# Shaping a minibinder against the endoribonuclease YoeB

This site on the bacterial endoribonuclease YoeB mixes hydrophobic side chains with lysines and aspartates, across a strand and neighboring helices. A binder has to cover the nonpolar surface without leaving charged groups buried and unpaired.

Target sequence: MWKIDFSQRVLKDAKKIKSANLDSNLKDLLDILKVNPYQPPYEKLSGNLKKYYSRRINIQHRLVYSIDEENQVIKVVSIWSHINKS

Starting minibinder, 94 residues: QLSSSERYAIVAVVLFPSKEASKIFKEQVERSKGKRKELLSELVKLLKELVKSGNKDAKKALKLVRELAEKYGFESLVKEAEKEEKEYEKEEKQ

All structures and binding effects here are predictions, and experiments might show otherwise.

The binder meets the target mainly through helices 1 and 3 and adjoining loops. Each variant is built from, and compared with, the best design so far, called the incumbent.

## L to M at position 2, Y to W at 8, V to Y at 11

The variant with M2, W8 and Y11 is a far poorer predicted binder. In the incumbent, L2 only grazes target L11, while on helix 1, Y8 lies against target I4 and F6 and hydrogen-bonds to K34, and V11 covers target F6 and L11. Larger rings may crowd this patch, but the variant has no reliable modelled placement to confirm that.

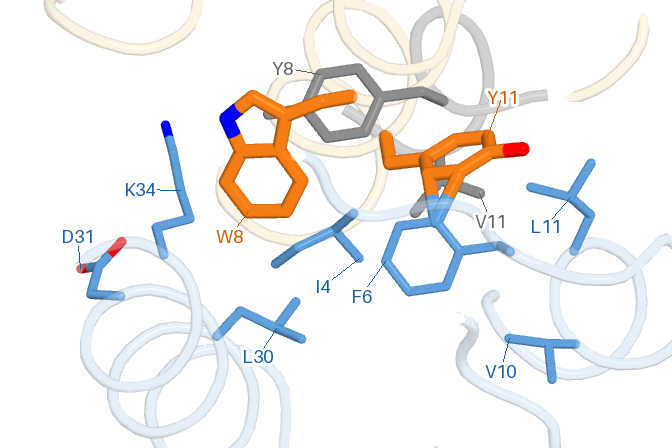
Y to W at position 8 and V to Y at 11 near target I4, F6, L11 and K34, with old side chains gray, new ones orange and target residues blue. Each close-up shows one of several predicted models, with close polar atoms joined by dashes; some don't hold up in repeat predictions, and the text doesn't count them.

## I to V at position 10, L to R at 15, E to G at 42

Together, V10, R15 and G42 bring a large predicted loss, with no dependable pose. Binder I10 normally rests on target L11, and E42 skims target Q8. Binder L15, on helix 1, fits against target A14, I17 and K18. Arginine plausibly forces a charge into that largely nonpolar spot, though glycine could also loosen helix 3.

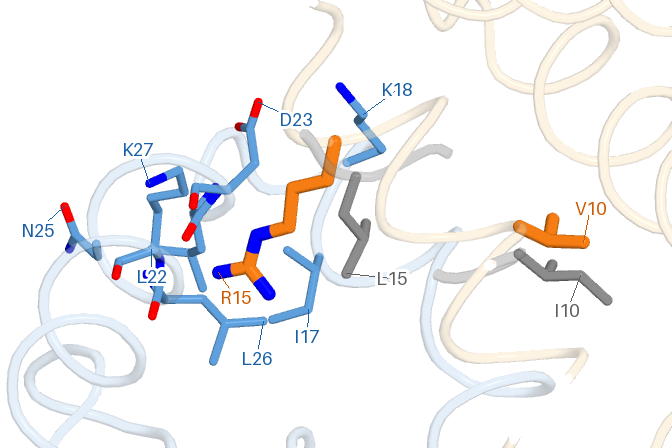
L to R at position 15 and I to V at 10, laid onto the earlier pose near target I17, K18 and L26.

## S to R at position 4, R to D at 7, L to N at 15

Computed binding goes down sharply with R4, D7 and N15, and the complex cannot be placed with confidence. In the incumbent, S4 hydrogen-bonds to target D5, while R7 forms a salt bridge with D5 and a hydrogen bond to the target F6 backbone. Aspartate would face a like charge there, and asparagine would replace a hydrophobic contact with a polar one.

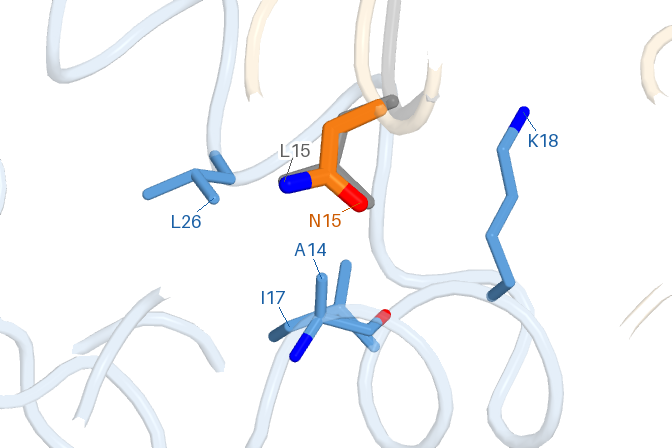
L to N at position 15, laid onto the earlier pose beside target A14, I17 and K18.

## F to W at position 16, E to D at 49

The pair W16 and D49 gives a predicted gain, and both are carried forward. In the loop after helix 1, binder F16 touches target D23, L26, K27 and L30. Tryptophan keeps these, reaches target F6 and hydrogen-bonds to the D23 backbone. On helix 3, D49 preserves the salt bridge to target K15, and elsewhere binder N55 gains contact with target K18. The larger ring and its NH donor are the likeliest explanation, though neither mutation is tested alone.

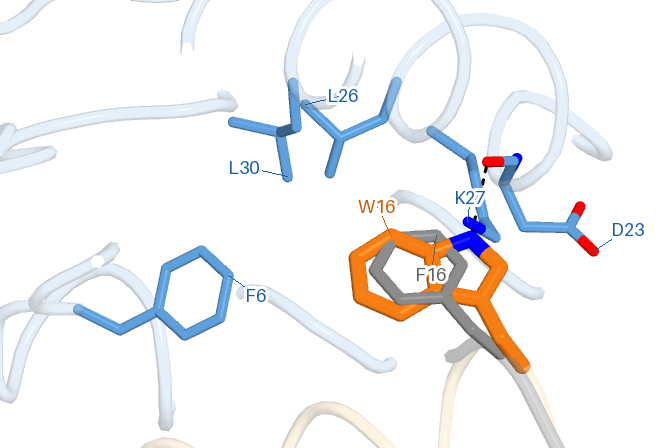
F to W at position 16 among target F6, D23, L26, K27 and L30.

## Y to E at position 8, L to M at 50

With E8 and M50, the design is a poorer predicted binder. Position 8 keeps target F6 but loses I4, and position 50, on helix 3, keeps target K18 but loses K15. Binder W16 also parts from target F6, although R7 gains target L11. Thinner nonpolar coverage may account for the loss.

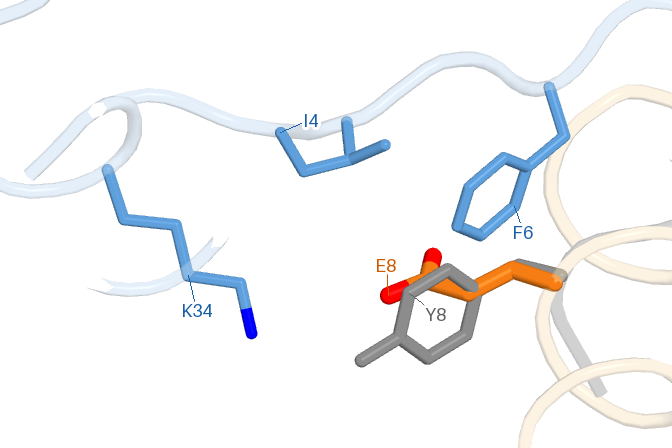
Y to E at position 8 beside target I4, F6 and K34.

## P to R at position 17, L to F at 46, D to Y at 49

Introducing R17, F46 and Y49 is expected to hurt badly. The loop proline hardly meets target K18, whereas arginine puts a like charge beside it. Tyrosine still touches target K15 but gives up the salt bridge, and F46 meets target L11 as leucine does. Binder W16 loses target F6. A poorer charge match with the lysines is a reasonable reading.

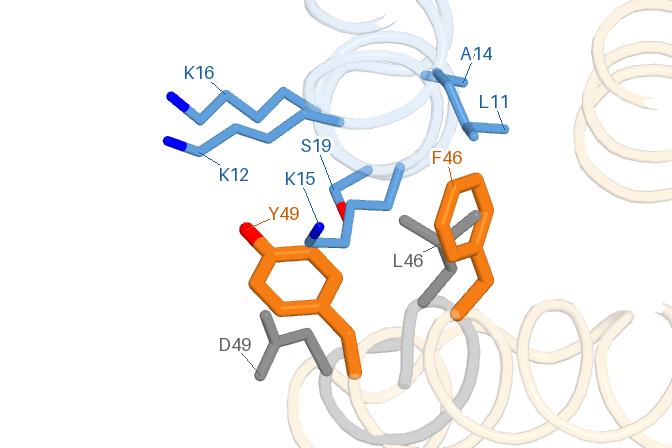
L to F at position 46 and D to Y at 49 near target L11 and K15.

## L to K at position 15, L to F at 46, L to S at 50

Replacing these leucines with lysine, phenylalanine and serine produces a large predicted loss and no trustworthy pose. In the incumbent they collectively cover target L11, A14, K15, I17 and K18. The new lysine probably sits badly beside target K18, and serine offers little surface for the carbon chains of the target lysines.

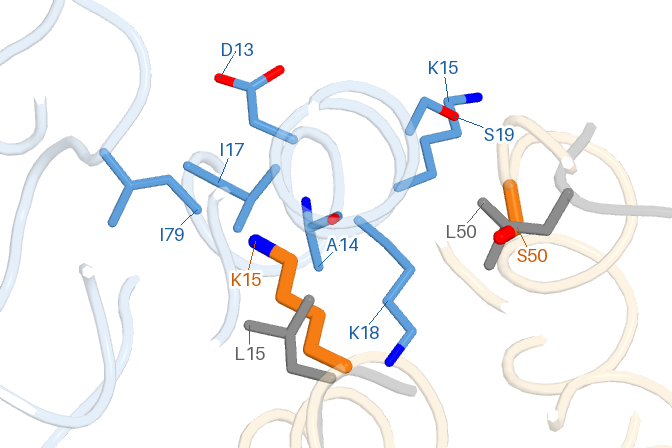
L to K at position 15 and L to S at 50, laid onto the earlier pose near target A14, K15, I17 and K18.

## L to I at position 15, L to F at 46, D to G at 49

The combination of I15, F46 and G49 is a much poorer predicted binder. Isoleucine keeps target A14 and the backbone hydrogen bond to K18, but trades packing against I17 and K18 for D23. Glycine abandons the salt bridge to target K15, which F46 now touches and binder L50 no longer does. Shape may matter at position 15, but the missing charge pair could equally be responsible.

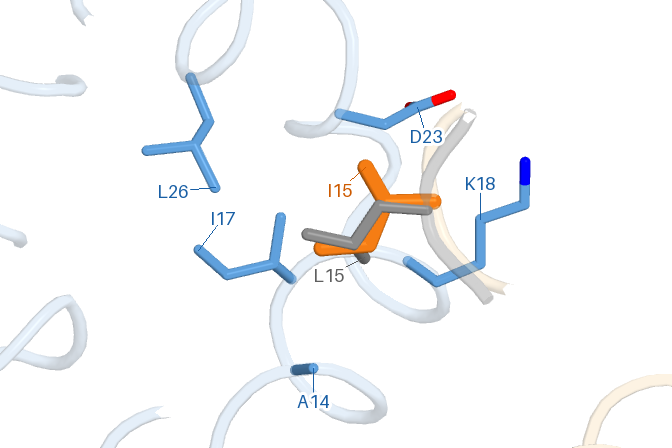
L to I at position 15 among target A14, I17, K18 and D23.

## S to L at position 4, W to F at 16, R to K at 36

Computed binding goes down steeply with L4, F16 and K36. Leucine touches target D5 but cannot supply serine's hydrogen bond. Phenylalanine retains target L26, K27 and L30 while losing F6 and D23, including the backbone hydrogen bond. Position 36 makes no lasting contact either way, so suspicion falls on positions 4 and 16.

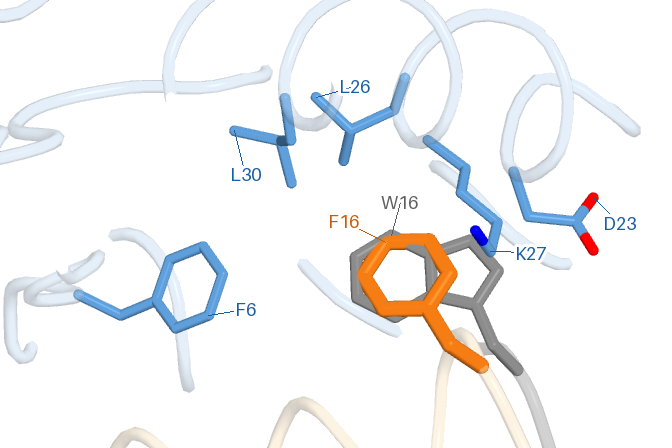
W to F at position 16 among target F6, D23, L26, K27 and L30.

## L to A at position 2, V to I at 14

Predicted binding is essentially unchanged with A2 and I14, so the incumbent stays. Alanine drops a marginal contact with target L11, and isoleucine, like valine, only brushes target A14 and K18. Binder E42 gains a hydrogen bond to target Q8. These peripheral positions seem to tolerate modest nonpolar swaps.

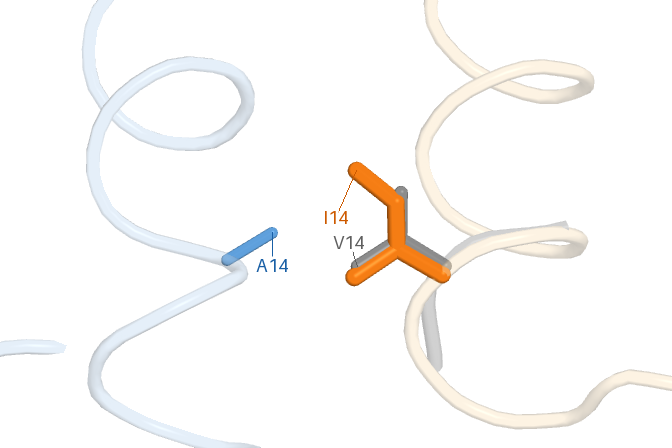
V to I at position 14 beside target A14.

## W to S at position 16, K to L at 60

The variant carrying S16 and L60 shows a predicted loss. Serine holds none of tryptophan's contacts, and binder L15 shifts its packing from target A14 and K18 to L26. Position 60, on helix 4, has no stable target contact before or after. Vacating the patch around target L26 and L30 is the probable cost.

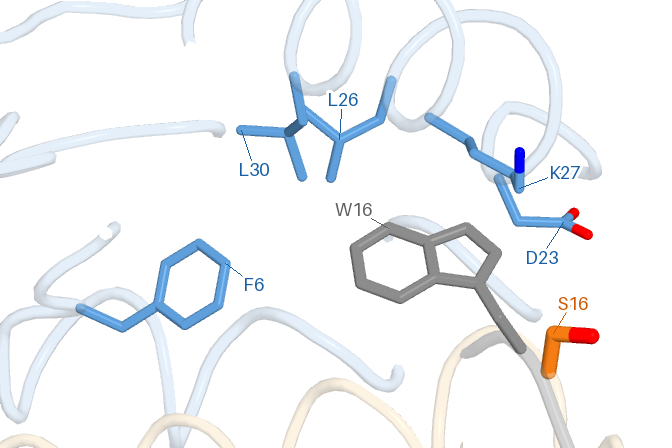
W to S at position 16 near target F6, D23, L26, K27 and L30.

## L to Q at position 15, W to E at 16

Placing Q15 and E16 side by side is expected to hurt greatly, and no convincing pose emerges. The incumbent's leucine and tryptophan cover the target from A14 and I17 across to L26 and L30. Polar replacements would suit that surface poorly, and glutamate might also repel target D23.

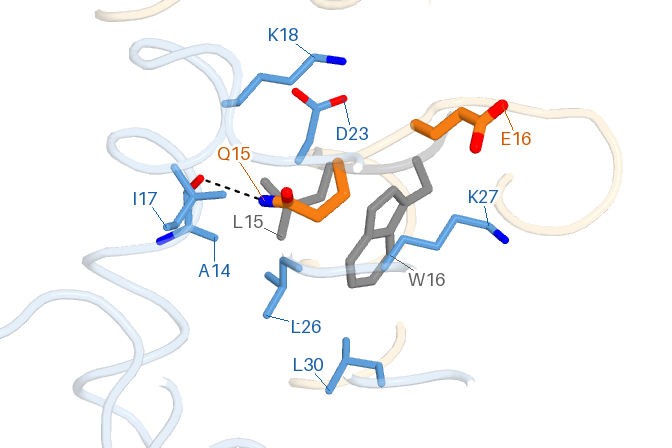
L to Q at position 15 and W to E at 16, laid onto the earlier pose near target I17, D23, L26 and L30.

## L to F at position 2, V to I at 13, N to V at 55

With F2, I13 and V55, the design is a better predicted binder and becomes the incumbent. Phenylalanine turns a glancing contact with target L11 into real packing. Loop residue V55 meets target K18 as asparagine does, perhaps suiting the lysine's carbon chain better, and position 13 stays off the interface. Binder L46 and D57 lose packing against target L11 and K18, respectively. Better nonpolar contact at the rim may explain the gain, but no mutation is isolated.

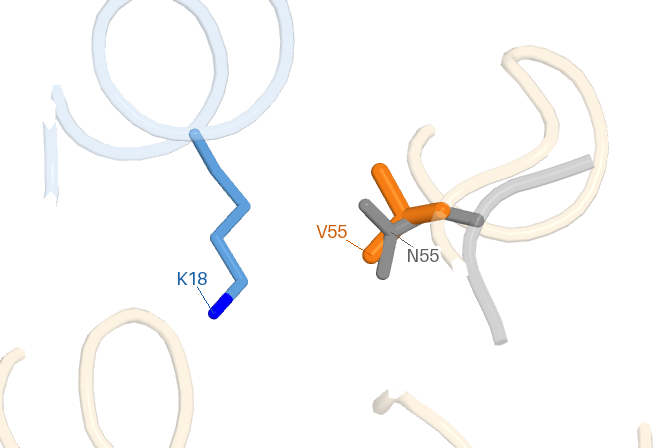
N to V at position 55 beside target K18.

## V to Y at position 11, D to Y at 49, D to E at 57

A large predicted loss follows from Y11, Y49 and E57, with the binder's placement left uncertain. Tyrosine may be too bulky for valine's place against target F6 and L11, and at position 49 it cannot form the salt bridge to target K15. Loop residue D57 pairs with target K18 while lying near target D23, a balance that a longer acid could disturb.

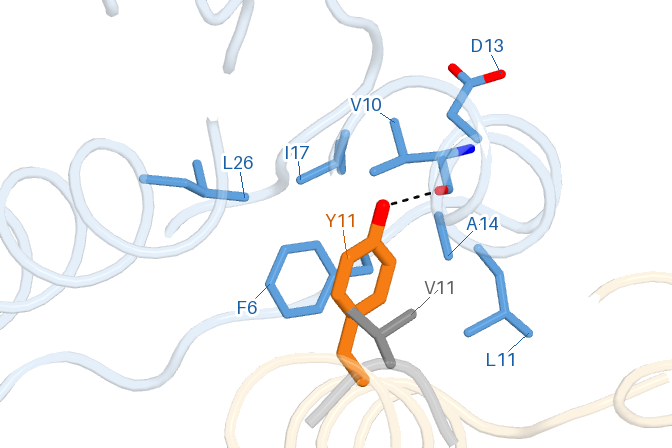
V to Y at position 11 near target F6, L11 and A14.

## F to T at position 2, Y to M at 8, L to Y at 50

Computed binding goes down a long way with T2, M8 and Y50. Threonine exchanges packing against target L11 for a hydrogen bond to target Q8, while methionine keeps target I4 and F6. Tyrosine leaves target K18 for A14 and hydrogen-bonds to the target K15 backbone. Binder V11 loses target L11, and W16 loses target F6. The new hydrogen bonds apparently do not repay the disrupted packing.

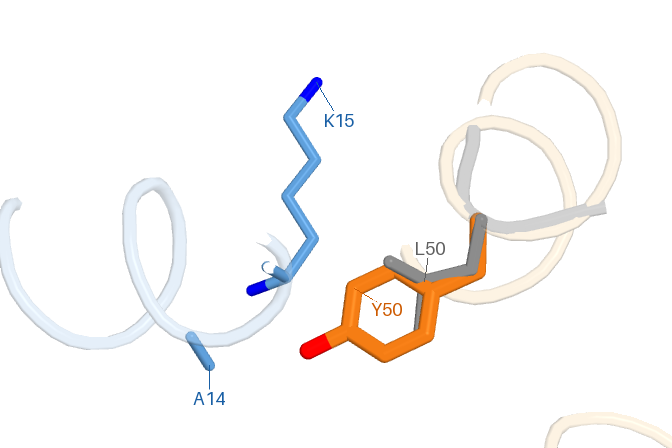
L to Y at position 50 beside target A14 and K15, with the old binder laid onto the new pose.

## Y to H at position 8, V to D at 14

The H8 and D14 variant is a far poorer predicted binder, without a credible pose. Histidine offers target I4 and F6 a smaller, more polar ring than tyrosine. Valine only skirts target A14 and K18, but aspartate there could be costly to shield from water or could weaken helix 1.

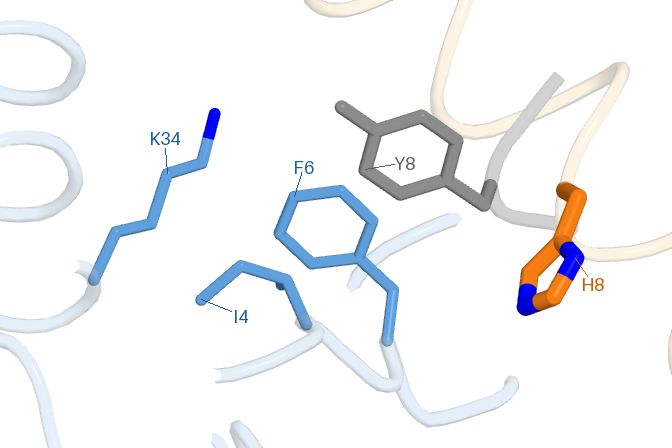
Y to H at position 8, laid onto the earlier pose beside target I4, F6 and K34.

## S to P at position 5, K to S at 45, K to L at 60

Computed binding goes up with P5, S45 and L60, and all are kept. These positions, on helices 1, 3 and 4, have no persistent target contact before or after, so contacts do not explain the gain. An effect on the binder's own fold or net charge is possible.

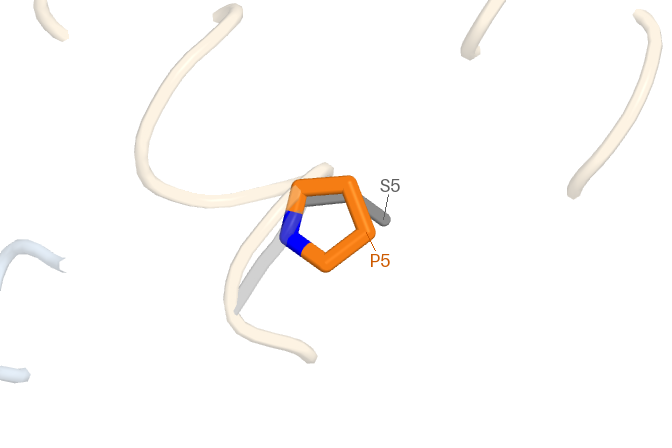
S to P at position 5, with no target residue close enough to draw.

## The resulting design

This incumbent is the best design overall and a far better predicted binder than the start. It carries the new residues F2, P5, I13, W16, S45, D49, V55 and L60.

Final sequence: QFSSPERYAIVAIVLWPSKEASKIFKEQVERSKGKRKELLSELVSLLKDLVKSGVKDAKLALKLVRELAEKYGFESLVKEAEKEEKEYEKEEKQ

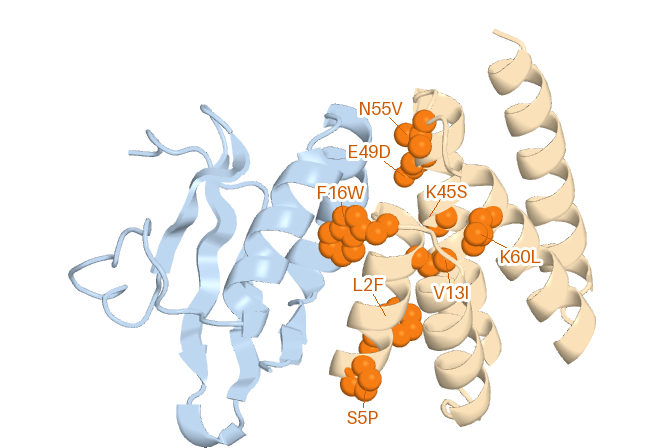
The final complex, with the target pale blue, the binder pale orange and side chains that differ from the start as orange spheres.

## What YoeB wants from a binder

The predictions favor a closely fitted hydrophobic center, although every variant combines mutations and individual preferences remain inferences. Binder Y8 lays a ring over target I4 and F6, I10 and a compact V11 cover target L11, and L15 fits against target A14, I17 and K18. Position 16 favors tryptophan, which spans target F6, L26, K27 and L30 and hydrogen-bonds to the D23 backbone. At the rim, the favored design sets F2 against target L11, and nonpolar L46, L50 and V55 along target K15 and K18.

Around that center, the predictions favor matched polar partners: binder S4 and R7 for target D5, an acid at 49 for target K15, and an acid at 57 for target K18.

They disfavor polar or charged residues at 15 and 16, a bulky ring at 11, added positive charge near target K18, and loss of the acid at 49. Every variant that replaces binder Y8, L15 or L50 is a poorer predicted binder, even when the replacement is hydrophobic, so these are the residues to preserve first.